# Tuning a helical minibinder against a bacterial DUF2281 domain, one trial at a time

The surface covered here is a mixed one: a greasy groove between target helices, rimmed by charged and polar residues on both helices and loops. It belongs to a DUF2281 domain-containing protein from bacteria, and the binder is a 94-residue helical minibinder. All structures and binding outcomes below are computed estimates, not measurements, and would need experiments to confirm them.

Target sequence: MTPIETEILTSLNELDAMVRSIATADPKPDLLLMFSRLDQLTAQLPPTSDASLMHYMHKKSYEKARLWLQGREAENQRGSCRH

Starting binder sequence: QEEEEEEEEEETEKDIRIIKAVKILIHFIIEKVEDEIDDEDDDDDIKELITQWLSNILDWAKDQGISKKVMKIIEKKIKAVINNPKGYLIFLIQ

Co-folded model of the target and the binder:
Amino acid sequence: MTPIETEILTSLNELDAMVRSIATADPKPDLLLMFSRLDQLTAQLPPTSDASLMHYMHKKSYEKARLWLQGREAENQRGSCRH
Amino acid sequence: QEEEEEEEEEETEKDIRIIKAVKILIHFIIEKVEDEIDDEDDDDDIKELITQWLSNILDWAKDQGISKKVMKIIEKKIKAVINNPKGYLIFLIQ
């Protein structure tokens, strides 16, 4: 996994944690800052990056991007791509 | 033609950013529960799960200090998703 991909996965896991704790967090998580960071990281992806990762990050499909980076792409295909 | 109902029809830059963030958050939640939406035989259970998640997002948005107009926009989007989660999931794939 490249350094930029590692940084993206770290940020997506933080997003997941923020969302899971959102009801009880005080102060509430700074989700605006998180999304700005994810936009910056998306722009840093080289054009040689995997097509699925590029697609997920540019479409803001962050849960699917998170699963892809965790090696869990099969779970992304189960619900959306069945025949 | 909506001139009589409001003091002014301007949204702050923060309001716009919050609407965009809510859309991303709804997207994130729906993808997170995608398997439940596809496999759930009891539609009431999935609606309750989604209602809880999206209510938390609405509370987050309110904590950010959104205008009343933006609050209504967000509430309308959340209710539409709760009423038809499969339809929204299909829309996201487009």

The binder's first helix does most of the work. Its I18, A21, I24 and L25 lie against target L31, L32, F35, K60 and Y62, while F28 fills a pocket formed by target L15, D16, V19, Y62 and E63. Around this core, binder K32 forms salt bridges with target D16 and E63, E34 pairs with target K64, and H27 and E31 hydrogen-bond around target K60 and S61. The second helix adds W53 against target V19 and R20, N56 against I22 and A23, W60 against I22, L31 and L32, and D63 beside K28.

Each trial applies its changes to the current lead, the best design so far. Changes are kept only if the predicted binding improves. Try guessing each result from the changes in the heading before reading on.

## 1. Trial 1: K32F + Q64N

The binder bearing K32F + Q64N is predicted to underperform the current lead by a wide margin, so the starting design stays. K32, on the first helix, holds salt bridges to target D16 and E63. F32 has no charge to offer them and rests on target R20 instead. Binder E34 also loses its salt bridge with target K64. Q64, on the second helix, has only a marginal contact before and after. The lost charge pairing is a likely reason for the drop, though the two changes are not separated.

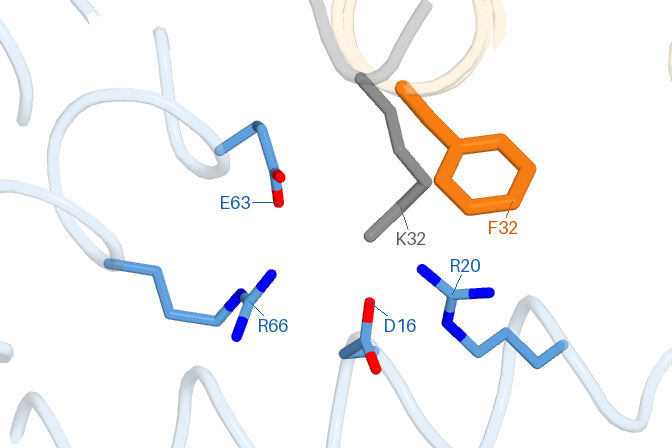
K32F, with the old side chain in gray, the new one in orange and target residues D16, R20, E63 and R66 in blue. Dashes in these pictures mark polar contacts in a single prediction; the discussion ignores those that don't recur across predictions.

## 2. Trial 2: A21I + F28Y

When A21I + F28Y is applied, contact with the target should weaken, and the lead is unchanged. Both residues sit on the first helix. I21 still touches target F35 and adds L31 and L32, while Y28 keeps all of F28's neighbors and gains hydrogen bonds to target D16 and E63. On paper these are gains, but binder I18 loses its packing on target L32. The contacts do not really explain the result; one possibility is that the larger I21 crowds its neighbor.

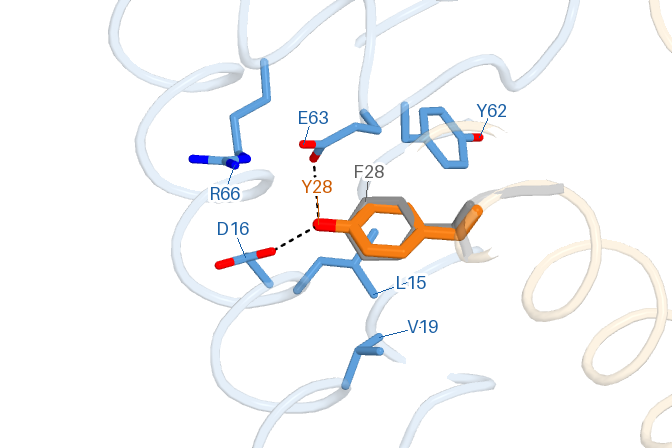
F28Y beside target L15, D16, V19, Y62, E63 and R66.

## 3. Trial 3: H27N + Q94R

Outcome of H27N + Q94R: predicted to leave the complex about as stable as before, so neither change is carried forward. H27, on the first helix, hydrogen-bonds to S61 and the backbone of K60 on the target. The shorter N27 keeps no lasting contact. R94, at the binder's loose C-terminal end, only grazes target K59. Binder E31 gains a hydrogen bond to the backbone of target E63, which may help offset what N27 gives up.

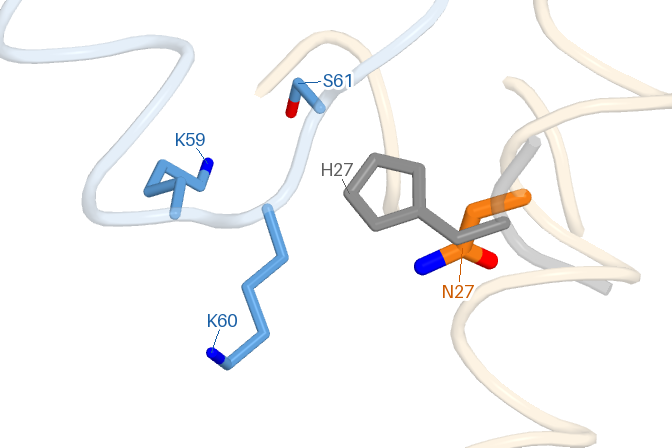
H27N beside target K59, K60 and S61.

## 4. Trial 4: K14R + F28S

The thing to know about K14R + F28S is that it is predicted to weaken the interaction with the target; the lead stays as it was. K14R swaps one positive side chain for another near the start of the first helix, with the same faint touch on target L32. F28S is the more drastic change: the aromatic ring that packs on target L15, D16, V19, Y62 and E63 gives way to a small polar side chain that only brushes E63. The emptied pocket probably accounts for much of the loss.

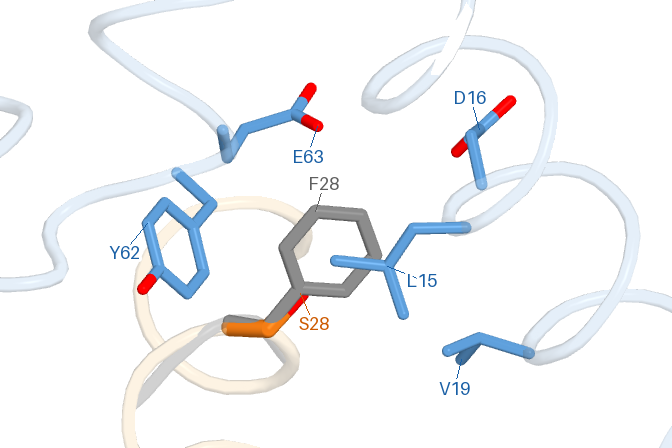
F28S beside target L15, D16, V19, Y62 and E63.

## 5. Trial 5: I24L + W53F

I24L + W53F makes predicted binding no different in any meaningful way, and the lead is retained. On the first helix, L24 keeps its packing on target F35 and K60 but loses Y62. On the second, F53 drops W53's contacts with target V19 and R20. Meanwhile binder I29 now packs on V19, and D35 on R78. L24 is as oily as the residue it replaces, which may be why its partial loss is tolerated, and the new contacts may cover the rest.

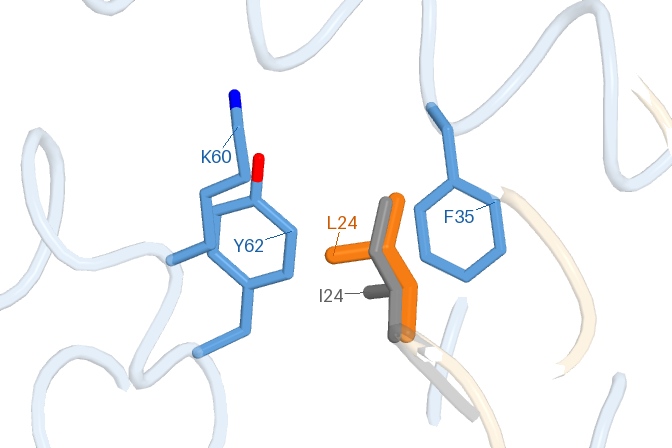
I24L beside target F35, K60 and Y62.

## 6. Trial 6: K32H + D35F

The binder bearing K32H + D35F is predicted to underperform the current lead, which therefore stands. H32 gives up the salt bridges to target D16 and E63 for a single hydrogen bond to target R20. Nearby on the same helix, D35 has only a slight contact with target R78 and G79, and F35 turns to target L67 instead. Binder E34 again loses its salt bridge with K64. Fewer charge pairs are the plausible cause, with the share of each change unknown.

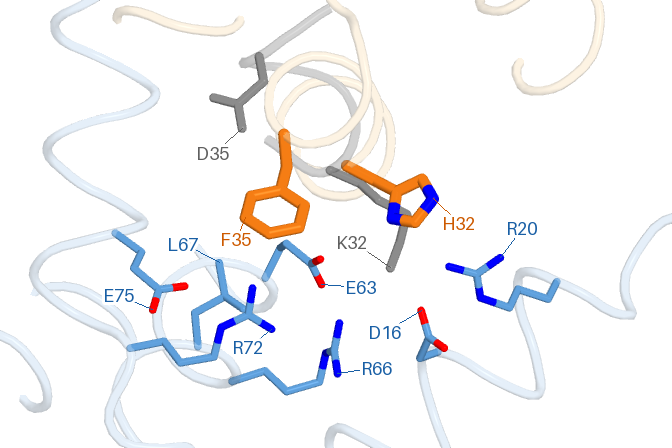
K32H and D35F beside target D16, R20, E63, R66, L67, R72 and E75.

## 7. Trial 7: A21V + I24Y + F28W + N56E

When A21V + I24Y + F28W + N56E is applied, contact with the target should weaken greatly; nothing is carried forward. The binder's pose shifts. W28 holds on to target V19 and E63 and reaches R20, but leaves L15, D16 and Y62. Y24 exchanges K60 for L15 and a hydrogen bond to E63, V21 adds L31, and E56 forms a salt bridge with K28 while losing I22. Binder L25 leaves target F35, and H27 and E31 lose contacts at S61. The bulkier aromatics may not fit the original arrangement, but four changes are mixed here.

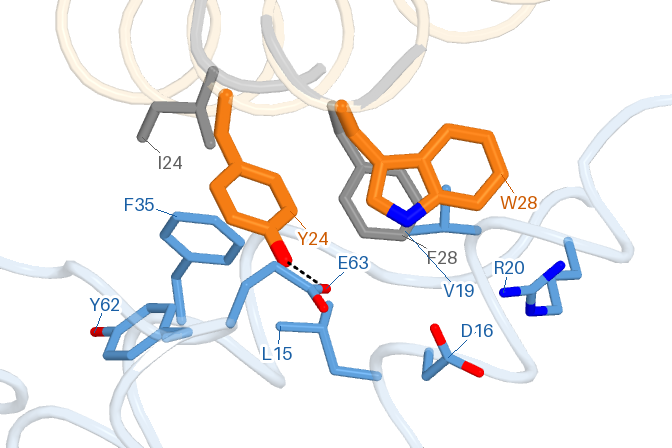
F28W and I24Y, with the old binder laid onto the new pose, beside target L15, D16, V19, R20, F35, Y62 and E63.

## 8. Trial 8: I18K + L25F + I29V + K32Q

Outcome of I18K + L25F + I29V + K32Q: predicted to destabilize the complex severely, and the lead holds. All four lie on the first helix. K18 puts a charge where I18 packs on target L32, and keeps only a faint touch. F25 still covers L31 and F35 and adds V19 and I22. V29 grazes V19 just as I29 does. Q32 keeps E63 and hydrogen-bonds to D16, but has no charge for a salt bridge. The losses at 18 and 32 are the likelier culprits, though no single one is isolated.

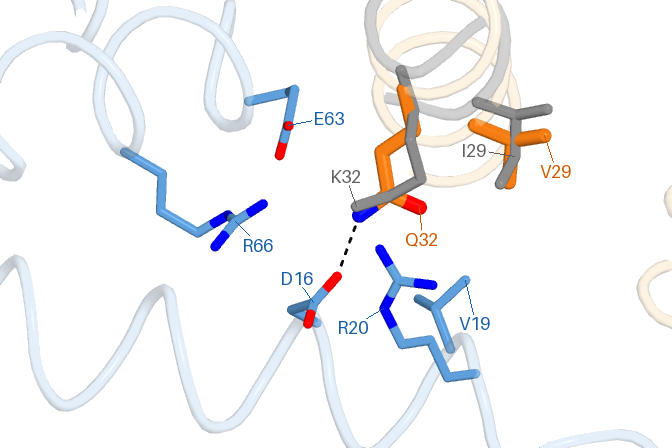
K32Q and I29V beside target D16, V19, R20, E63 and R66.

## 9. Trial 9: R17Q + A21Q + F28Q + K32V

The thing to know about R17Q + A21Q + F28Q + K32V is that it is predicted to weaken the interaction drastically, leaving the lead in place. The modelling settles on no trustworthy placement for this binder, so its new contacts cannot be read. What is at stake is clear from the lead: R17 on target L32, A21 on F35, F28 in its pocket, and K32's salt bridges. Polar glutamines replace oily side chains at 21 and 28, and an oily valine replaces the charge at 32, a mismatch that probably contributes.

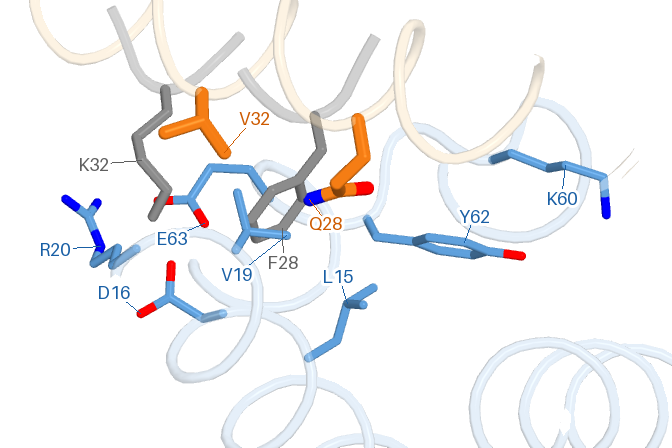
F28Q and K32V beside target L15, D16, V19, R20, K60, Y62 and E63.

## 10. Trial 10: H27Q + I29V + E36K + D39K

H27Q + I29V + E36K + D39K makes predicted binding stronger, and all four changes are carried into a new lead. Q27 keeps H27's hydrogen bonds to S61 and the backbone of K60, losing only the packing on S61. V29 grazes target V19 as before. K36 has no lasting contact, and K39 sits near the like-charged R78 of the target. These contacts do not account for the gain, and the four changes share the credit.

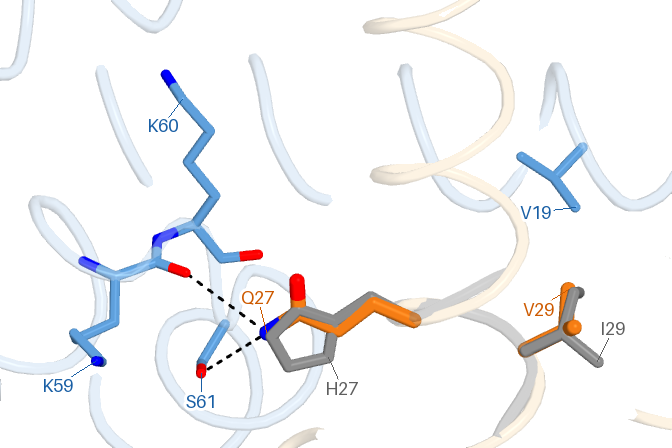
H27Q and I29V beside target V19, K59, K60 and S61.

## 11. Trial 11: R17K + D35V + W53R + N56E

The binder bearing R17K + D35V + W53R + N56E is predicted to underperform the current lead, so that lead remains. In it, D35 forms a salt bridge with target R78, which V35 cannot make. K17 merely grazes target L32, where R17 packs. On the second helix, R53 trades packing on V19 and R20 for a hydrogen bond to V19's backbone, while E56 keeps N56's contacts with I22 and A23. Binder E34 also loses its hydrogen bond to the backbone of S80. The missing charge at 35 is one plausible contributor among several.

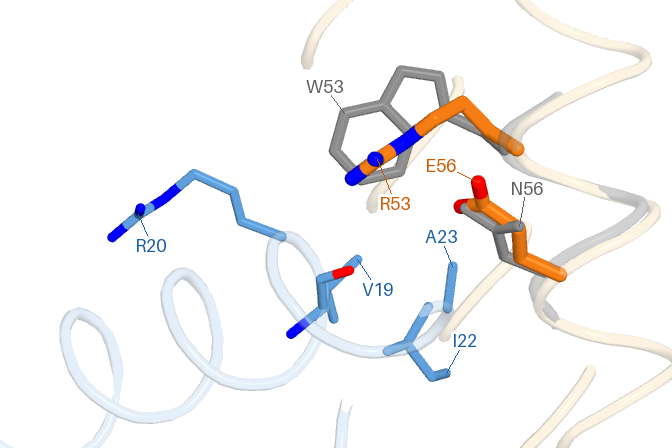
N56E and W53R beside target V19, R20, I22 and A23.

## 12. Trial 12: R17K + L25I + Q27L + K32R

When R17K + L25I + Q27L + K32R is applied, contact with the target should weaken substantially; none of it is kept. R32 preserves K32's salt bridges to D16 and E63, and I25 still packs on L31 and F35. L27, however, loses the hydrogen bonds around K60 and S61, and K17 again only brushes L32. Binder E34 lets go of G79 and the backbone of S80. An oily side chain at 27 suits this polar edge poorly, but the size of the drop goes beyond what the contacts show.

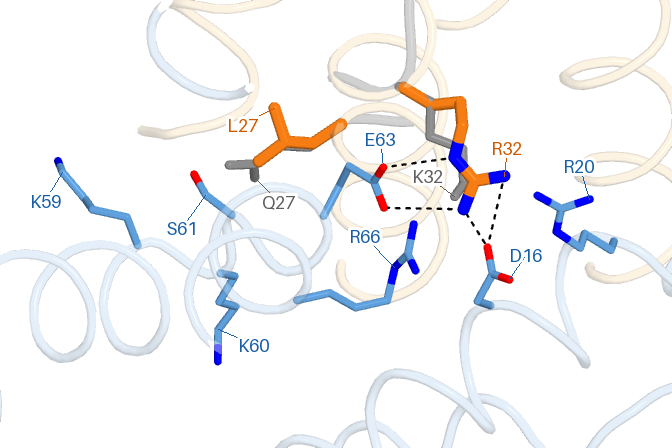
K32R and Q27L beside target D16, R20, K59, K60, S61, E63 and R66.

## 13. Trial 13: R17G + F28Y + K32F + K39G

Outcome of R17G + F28Y + K32F + K39G: predicted to destabilize the complex, with the lead unchanged. G17 has no side chain to lay on target L32. Y28 gains a hydrogen bond to D16 but loses V19. F32 packs on R20 and E63 without the salt bridges, and G39 simply removes a lysine near R78. Binder E31 and E34 lose contacts too. The absent charge at 32 is again a reasonable suspect, not a proven one.

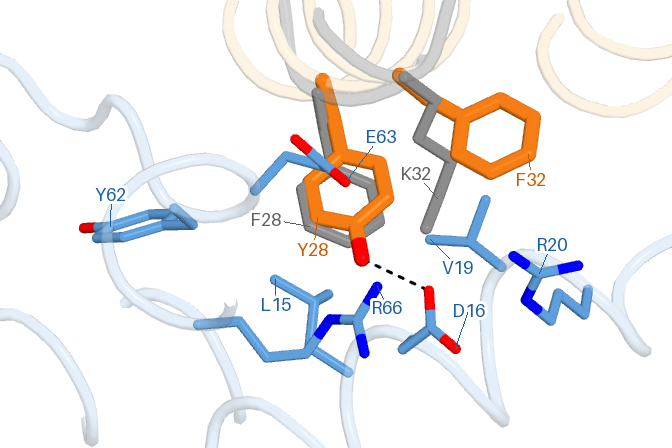
F28Y and K32F beside target L15, D16, V19, R20, Y62, E63 and R66.

## 14. Trial 14: I24Y + F28I + K32E + W53V

The thing to know about I24Y + F28I + K32E + W53V is that it is predicted to weaken the interaction very strongly, and the lead is kept. No reliable placement emerges, so only the old contacts can guide us: I24 on F35, K60 and Y62; F28 in its pocket; K32 paired with D16 and E63; W53 on V19 and R20. K32E reverses a charge opposite two acidic target residues, where repulsion is to be expected. The other three changes may matter as well.

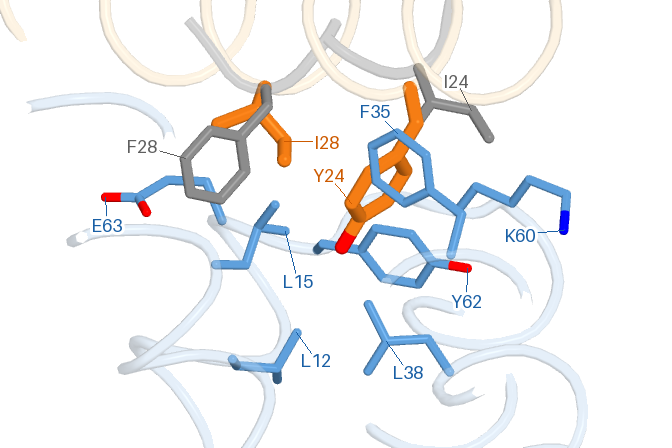
F28I and I24Y, with the variant laid onto the earlier design's pose, beside target L12, L15, F35, L38, K60, Y62 and E63.

## 15. Trial 15: I24A + D35V + N56E + D63S

I24A + D35V + N56E + D63S makes predicted binding weaker, so the lead does not move. A24 still reaches target F35 but is too small to keep K60 and Y62. V35 loses the salt bridge with R78, and S63 only skims K28, where D63 packs. E56 holds I22 and A23 as N56 does. Binder W53 also comes away from V19 and R20. Lost oily surface at 24 and lost charge at 35 and 63 could each contribute.

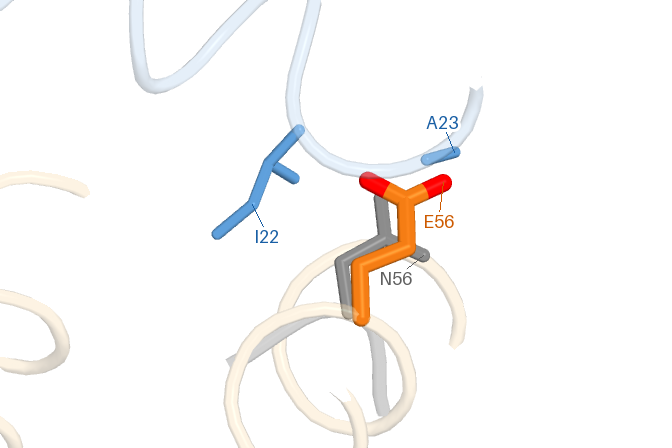
N56E beside target I22 and A23.

## 16. Trial 16: L25S + F28H + K32L + Q94T

The binder bearing L25S + F28H + K32L + Q94T is predicted to underperform the current lead by a large margin; the lead stands. S25 barely meets target L31 and F35, where L25 packs. H28 keeps V19 and E63 but leaves L15, D16 and Y62, and L32 rests on E63 with no salt bridge. T94, like Q94, has no lasting contact. Smaller or more polar side chains in the core, plus an oily one in place of a charge, plausibly combine to cause the loss.

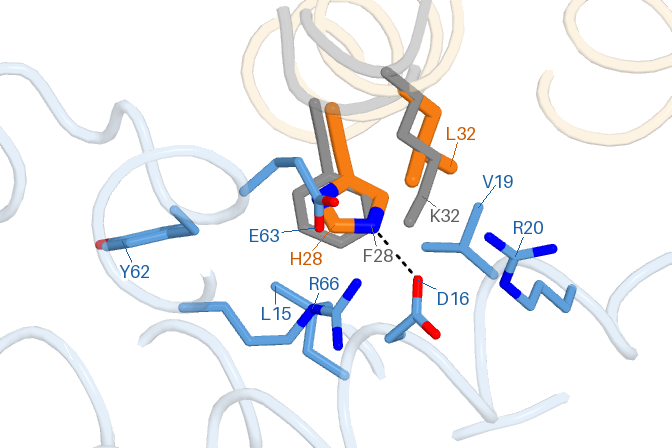
F28H and K32L beside target L15, D16, V19, R20, Y62, E63 and R66.

## 17. Trial 17: I18L + L25K + E34Y + K39R

When I18L + L25K + E34Y + K39R is applied, contact with the target should weaken heavily, and nothing is carried forward. The variant's placement is too uncertain to read. In the lead, L25 packs on target L31 and F35, and E34 pairs with K64, touches G79 and hydrogen-bonds to the backbone of S80. K25 brings a charge to an oily site, while Y34 removes one facing a lysine; both are likely handicaps. I18L and K39R are milder swaps by chemistry.

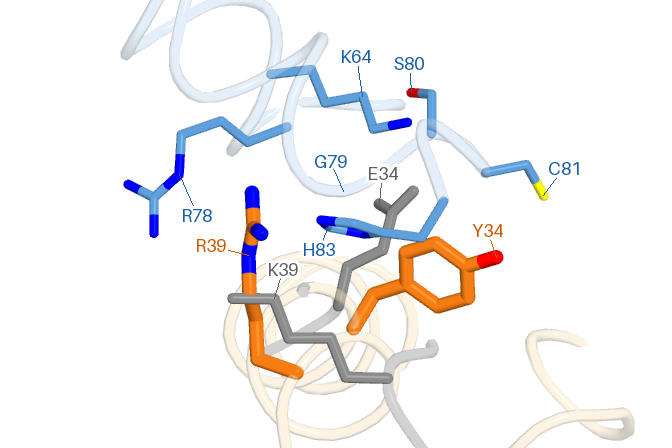
E34Y and K39R, with the variant laid onto the earlier design's pose, beside target K64, R78, G79, S80, C81 and H83.

## 18. Trial 18: F28G + E34G

Outcome of F28G + E34G: predicted to destabilize the complex, and the lead is retained. The binder takes up a different pose. G28 only grazes target L32, far short of F28's packing on five residues, and G34 has no lasting contact in place of E34's links to K64, G79 and S80. With two anchoring side chains removed, the original pose may have too little to hold it, though the pair is tested only together.

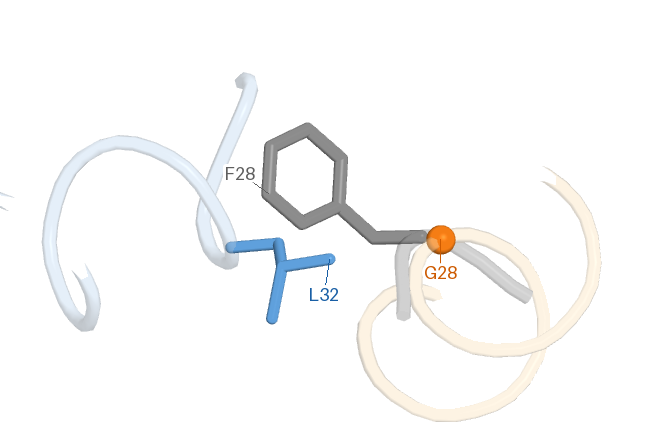
F28G, with the old binder laid onto the new pose, beside target L32.

## 19. Trial 19: W53K + I93A

The thing to know about W53K + I93A is that it is predicted to strengthen the interaction with the target, and both changes enter the new lead. K53, on the second helix, has no lasting contact where W53 packs on V19 and R20. I93, on the fourth helix, touches nothing before or after. Binder W60 gains packing on K28, and K32 no longer sits close to the like-charged R20. Those shifts may help, but they do not fully explain the gain.

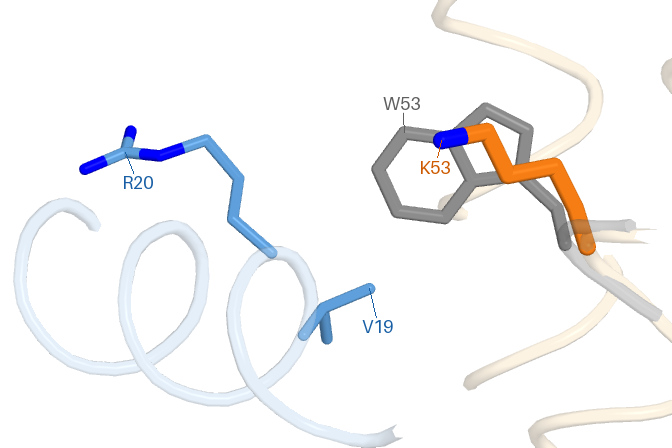
W53K beside target V19 and R20.

## The final design

The last lead is the overall best, and is predicted to bind better than the start. It carries H27Q, I29V, E36K, D39K, W53K and I93A.

Final binder sequence: QEEEEEEEEEETEKDIRIIKAVKILIQFVIEKVEDKIDKEDDDDDIKELITQKLSNILDWAKDQGISKKVMKIIEKKIKAVINNPKGYLIFLAQ

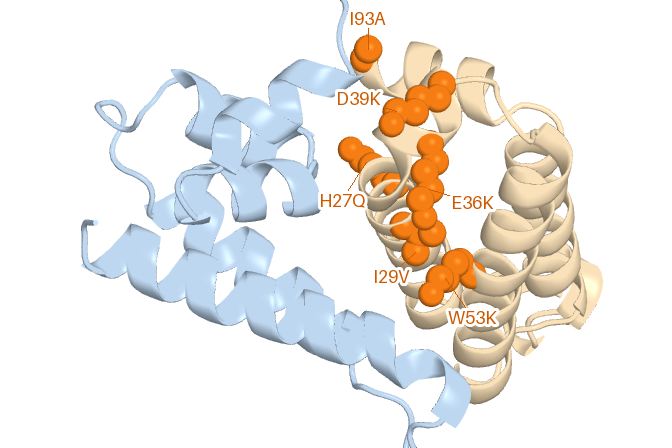
The whole final complex, with the target in pale blue, the binder in pale orange and the side chains that differ from the start as orange spheres.

## What this target wants from a binder

The predictions favor a first helix with an oily face and a charged rim. At 28, phenylalanine suits the pocket of L15, D16, V19, Y62 and E63; tyrosine, tryptophan, histidine, isoleucine, serine, glutamine and glycine all appear in losing designs, though always with other changes. Positions 18, 24 and 25 favor oily side chains against L31, L32, F35 and Y62. Leucine at 24 looks tolerable, while charge at 18 or 25 is best avoided. Alanine at 21 is the safe choice, since no replacement there has helped.

At 32, lysine faces D16 and E63, and every design that replaces it loses. Even arginine, which keeps the salt bridges, sits in a losing set, so its own effect is unclear. Acidic residues at 34 and 35 suit K64 and R78, and glutamine at 27 suits the polar edge at K60 and S61.

On the second helix, W60 and D63 cover the area around K28, and W60 is never varied. N56E never appears in an improved design, but is never tested alone. Position 53 does not seem to need its tryptophan: lysine is part of an improvement. The gains also include changes with little or no direct contact, a reminder that contacts alone do not predict everything.